# Shaping a minibinder against a Cyclobacteriaceae antitoxin

A tryptophan sits in the binding site of this target, a putative antitoxin of the TIGR02293 family from Cyclobacteriaceae, among hydrophobic patches, loops and charged side chains. An 80-residue minibinder meets this surface with its first two helices. All structures and outcomes here are computed, and none comes from experiment.

Target sequence: MGIVNDFVASYGFAGDRLSLRLAKTSRNGLAYEDFSNIVADSPIPEESWADLLHVSERTMQRYKKDQKPFESIHCERILKLAMLFKFGEEVFGDMDLFKSWLFETSIPLGSQTPFSLLDTSFGMDLVKDELGRIQHGIFV

Starting binder: SREELLRIARRQMELFVKAALKRREKAPDPSLEEARRAFRAMFESAREFFEAEGRDDLLERVRAIYEESLDDFLRAVAAR

Predicted starting complex, target first:
């Protein structure tokens, strides 16, 4: 909870410092409880998170059962997605509106859903950039 | 198809109007002039996409969708 809020507070000023904070937090690992809280606040269910992390449902259950911290590569993706979802909620002013946009076809994104792009780092960047354009269009 | 693209455009503008109204509840509102300028800028971005896709034939209909959406927003603001 506090980890995500710390990253959200600096999200609009992204740069080398945010990247260093992400790298340091990823090396320390993310407790399953922190992941569980991130999932609860997110627009997608745990099984979609597992898909985006390329983790089987069985492997996810083992993290839960063993209370094992997530490895750095999973942790980095978890934090990047959490920050992206917080940004989307801010842009739309409401998580349900952001969720609707996330799962509906977007013409500027090549007639794909934004959600379908989240399985790669390049796709996450495309979605982030589109959210930035939407924010600029709504708030100038 | 033509109807599908227009339906998607209309649906996206419905979401953007709702988002604009929701954000207005939480923060000092922009002037109505700023809102008009923002909606026109969104249309210009959509125009570039439709032109790149070779669908200039849809631009008049898309413009109407964007103008209707701005009117919906302004009416909702006035009803407060």

Each variant is made from and compared with the reference, the best design so far. Changes always refer to the binder.

## Helix 1 and the start of helix 2

Problem: What does Q12→M, on helix 1, do to binding?

Solution: Predicted affinity is about the same, and the reference stays. Glutamine rests against target S106, whereas methionine lies against target W101 and E104, apparently an even trade.

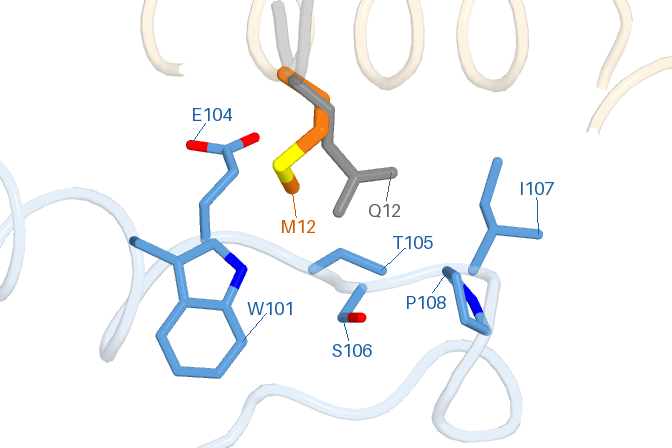
Q12→M, with the old side chain in gray, the new one in orange and target residues, including W101, E104 and S106, in blue. In every panel, a dashed line is a polar contact in that particular model; the text follows the consensus of the predictions, so the two can differ.

Problem: How does R11→K fare?

Solution: Predicted binding is essentially unchanged, so arginine remains. Lysine still touches target E104 but lacks arginine's salt bridge to it. Binder R7 forms that bridge instead, which may compensate.

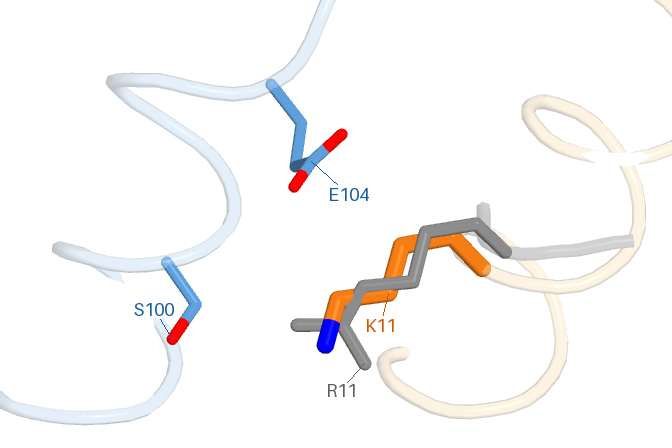
R11→K beside target S100 and E104.

Problem: What follows from L32→V, on helix 2?

Solution: Predicted affinity is much higher, and this variant becomes the reference. Neither side chain has a lasting contact with the target, and binder K26 loses its hydrogen bond to the backbone of target G93. The contacts do not explain the gain.

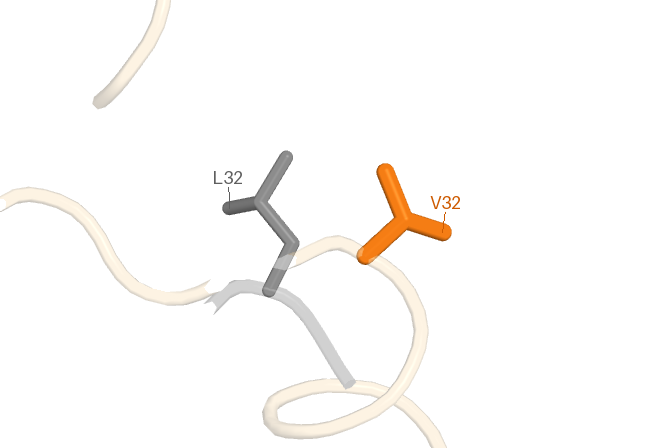
L32→V, with the old binder laid onto the new pose and no target residue close enough to draw.

Problem: Back on helix 1, what is the effect of L15→S?

Solution: Predicted binding is far weaker, and the change is dropped. Leucine lies against target S100 and W101, while the serine variant cannot be placed reliably on the target. A small polar side chain probably cannot cover the tryptophan as leucine does.

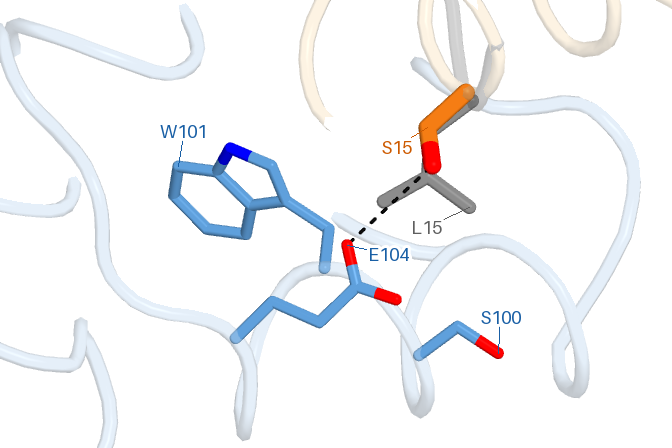
L15→S near target S100, W101 and E104.

Problem: How does Q12→Y compare with the reference?

Solution: It has lower predicted affinity, so glutamine stays. Tyrosine exchanges the contact with target S106 for P108 and I134, and hydrogen-bonds to target E130. Binder A20 gains target I138, while binder F16 leaves target F92 and meets G137 and I138. The bulky ring may shift the helix in a way that flexible methionine does not.

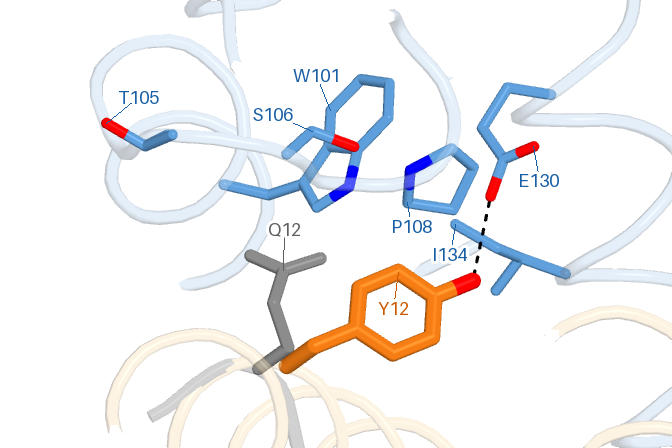
Q12→Y among target S106, P108, E130 and I134.

## The target's loops and hydrophobic patch

Problem: What happens with L5→H + E51→V?

Solution: Predicted binding is stronger, and both changes enter the reference. On helix 1, leucine only grazes target I107 and S111, whereas histidine settles against I107. Position 51, on helix 2, makes no persistent target contact in either form. Binder F16 gains target I138, and binder F49 loses I107. Neither change is tested alone, so neither can take the credit.

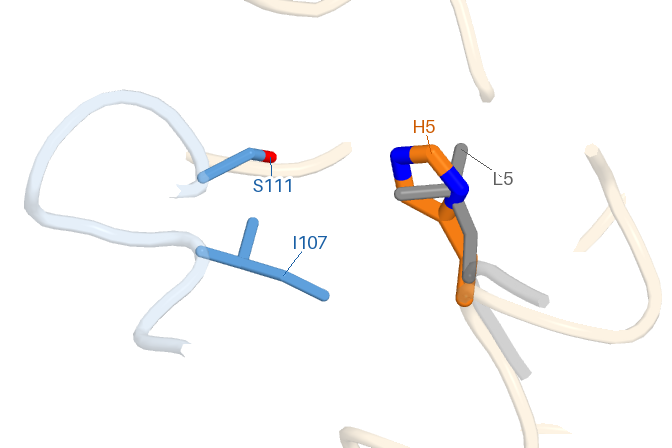
L5→H beside target I107 and S111.

Problem: What does M42→Q do on helix 2?

Solution: Predicted affinity is lower, so methionine is kept. It covers target G137 and I138, while glutamine merely brushes R133, I134 and G137. Binder H5 also loses target I107, and binder F16 loses target F92, suggesting a looser fit across this version of the interface.

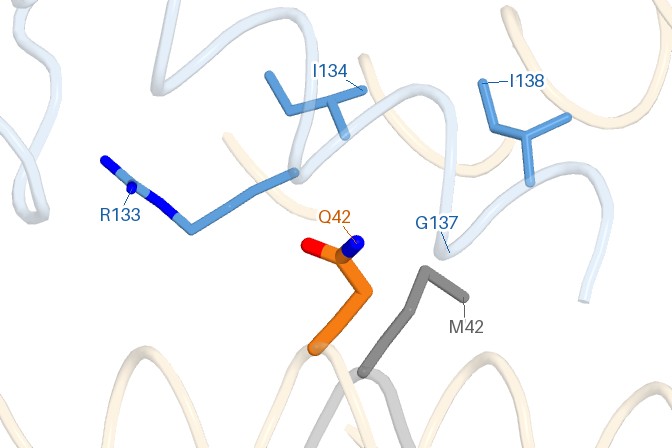
M42→Q facing target R133, I134, G137 and I138.

Problem: How does the design respond to K22→S, on helix 1?

Solution: The variant has weaker predicted binding and is set aside. Lysine lies along target G93 and D94, where its positive charge may suit the aspartate. Serine hydrogen-bonds to the G93 backbone, and binder Q12 gains a hydrogen bond to target S106, but these apparently do not replace the longer side chain.

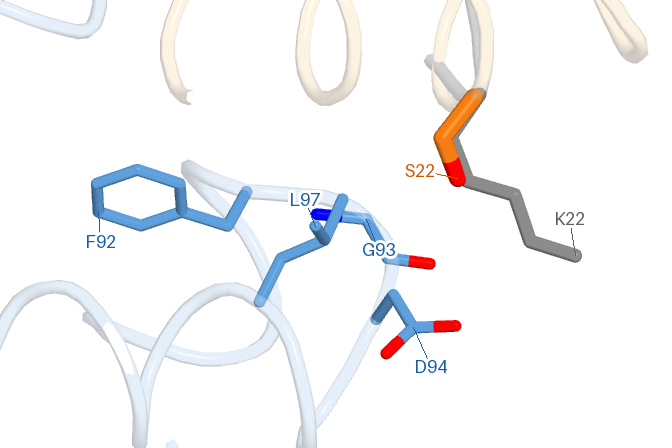
K22→S near target G93 and D94.

Problem: What comes of E14→Q + F16→G, both on helix 1?

Solution: Predicted affinity is far lower, and neither change is kept. Phenylalanine spans target F92, I134 and I138, whereas glycine scarcely reaches I138. Position 14 has no stable target contact before or after. Losing the ring is the likelier cause, and glycine can also destabilize a helix, but the two changes are not separated.

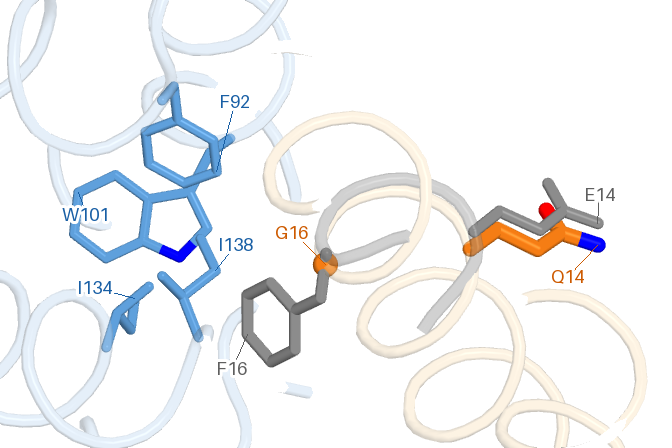
F16→G + E14→Q, with target F92, W101, I134 and I138.

## Helix 2 and the target's C-terminal region

Problem: What is the result of A38→F?

Solution: Predicted binding is weaker, so alanine stays. It makes only glancing contact with target G137 and V140. Phenylalanine reaches target F139, but binder F16 loses target I138. Fitting a rigid ring here may disturb the neighbouring hydrophobic patch.

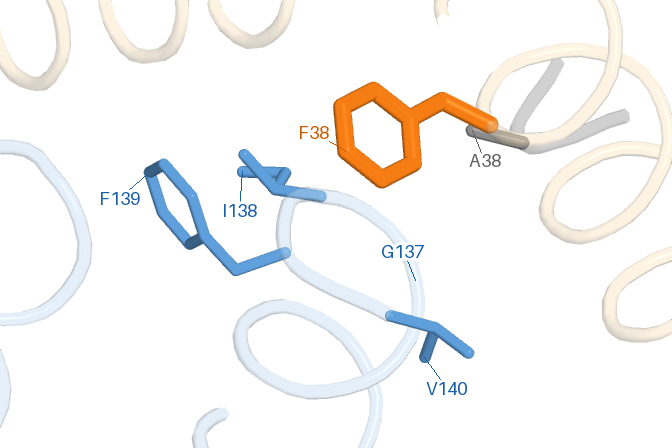
A38→F beside target G137, I138, F139 and V140.

Problem: How does A46→H fare?

Solution: Higher predicted affinity makes this variant the reference. Alanine has no lasting target contact, while histidine fits against target P108 and E130 and hydrogen-bonds to the glutamate. Binder S45 and F49 also gain target R133, and binder A20 gains I138. Histidine seems to fill unused space, offering a ring to the proline and a polar group to the carboxylate.

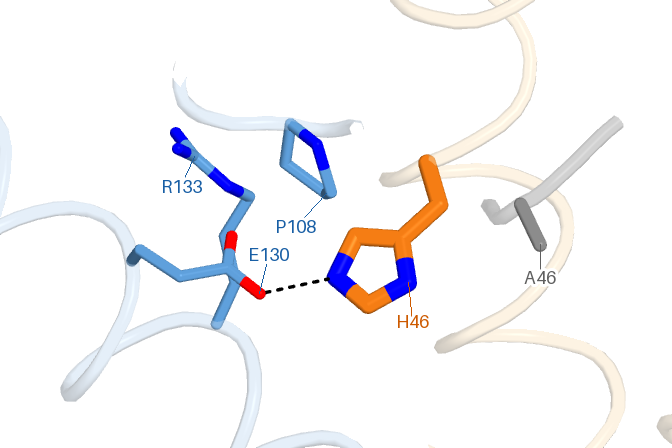
A46→H among target P108, E130 and R133.

Problem: What does A38→L do?

Solution: Predicted binding holds about level, and the reference stands. Alanine now sits against target G137. Leucine contacts target V140 instead, and binder R23 picks up target E90. Leucine may be easier to accommodate than phenylalanine, though the two are tested on different references.

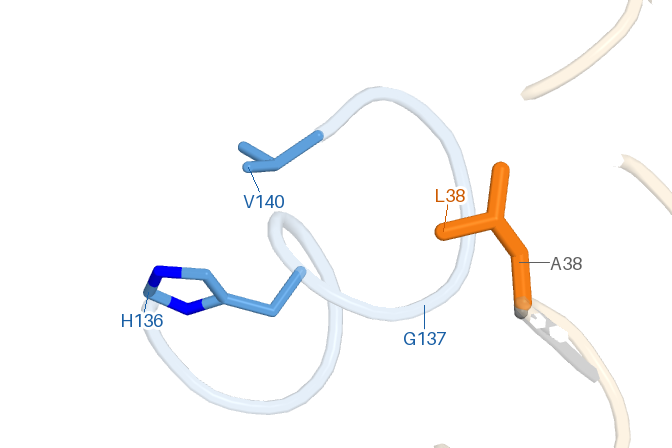
A38→L near target H136, G137 and V140.

Problem: What is the effect of S1→G + M42→Q?

Solution: Predicted affinity is similar, and the pair is not adopted. Position 1 has no steady hold on the target either way. Methionine touches target G137, while glutamine touches G137 and I138 and hydrogen-bonds to the backbones of target R133 and I138. Those bonds, absent in the earlier M42→Q variant, may offset the cost of a polar group here. Binder H46 and G1 are both new since then, so the source of the difference is uncertain.

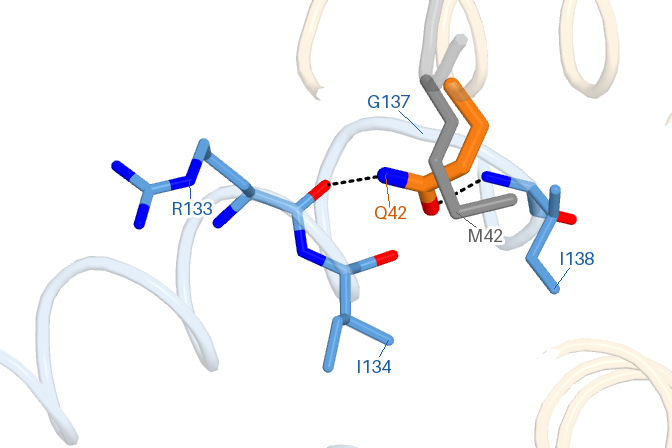
M42→Q with target R133, I134, G137 and I138.

## Around target W101 and R133

Problem: What happens with L15→N?

Solution: Predicted binding is much weaker, and leucine is retained. Asparagine hydrogen-bonds to target E104 but gives up the packing against S100 and W101. Binder Q12 also loses the hydrogen bonds it now makes to target W101 and the T105 backbone. Asparagine is close to leucine in size, so this result and the serine one together point to a need for hydrophobic surface.

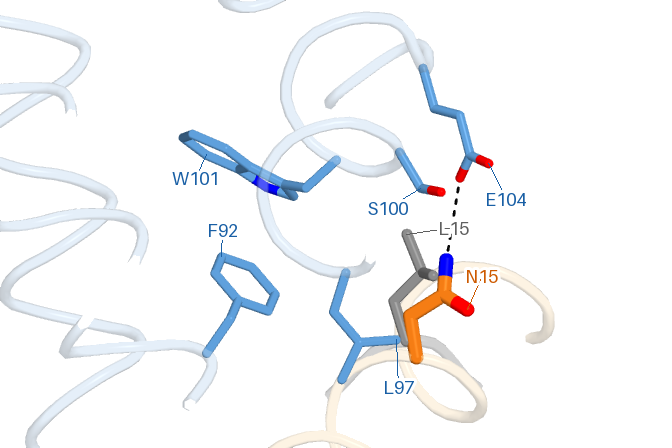
L15→N beside target S100, W101 and E104.

Problem: How does F49→M, on helix 2, compare?

Solution: Its predicted affinity is lower, so phenylalanine stays. Both side chains touch target P108 and R133, but a flat ring may fit proline and arginine more closely. Binder Q12 also switches its hydrogen bonds from target W101 and the T105 backbone to S106 and the I107 backbone, which could contribute.

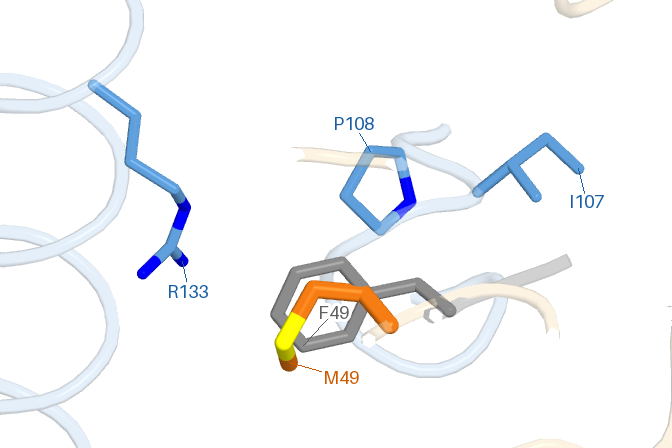
F49→M near target I107, P108 and R133.

Problem: What follows from S45→D, on the same helix?

Solution: There is no clear difference in predicted binding, and serine remains. Serine rests against target R133, whereas aspartate hydrogen-bonds to target H136, with no salt bridge to the arginine. One contact appears to substitute for the other.

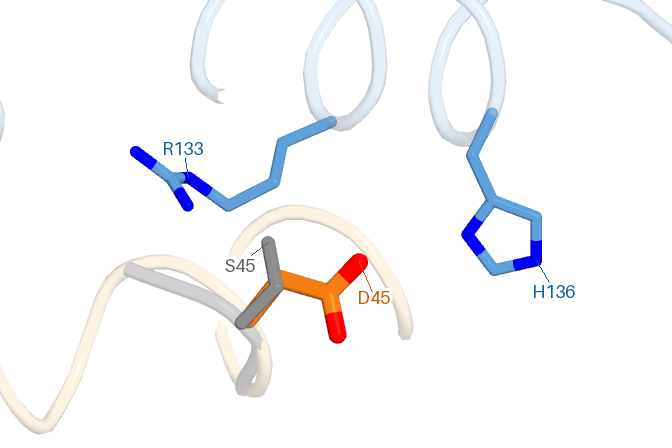
S45→D with target R133 and H136.

## The whole interface

The best design overall carries L5→H + L32→V + A46→H + E51→V. Its predicted affinity is much higher than that of the starting binder, and its interface is modelled with confidence.

Final binder: SREEHLRIARRQMELFVKAALKRREKAPDPSVEEARRAFRAMFESHREFFVAEGRDDLLERVRAIYEESLDDFLRAVAAR

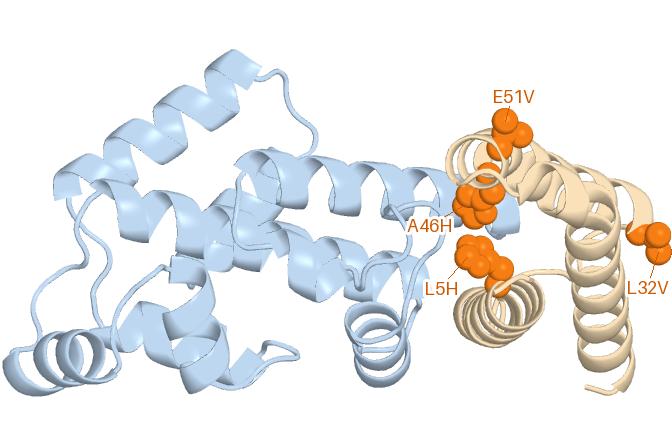
The final complex, with the target in pale blue, the binder in pale orange and side chains that differ from the start as orange spheres.

On binder helix 1, the predictions favor a hydrophobic side chain at position 15 against target W101, and probably a large one, such as phenylalanine, at 16 against target F92 and I134. They prefer lysine to serine at 22, beside target D94. On helix 2, they favor histidine at 46 to pair with target E130, and an aromatic ring at 49 against target P108 and R133. Valine at 32 is strongly favored for reasons the contacts leave open, while H5 and V51 are supported only as a pair.

The predictions tolerate K11, M12, L38 and D45 in the binder, and accept Q42 in only one of its two settings. They argue against polar residues at 15, probably against glycine at 16, and against bulky rings at 12 and 38. On this surface, they tend to favor preserving the packing against target W101 and F92 over adding a hydrogen bond at its expense.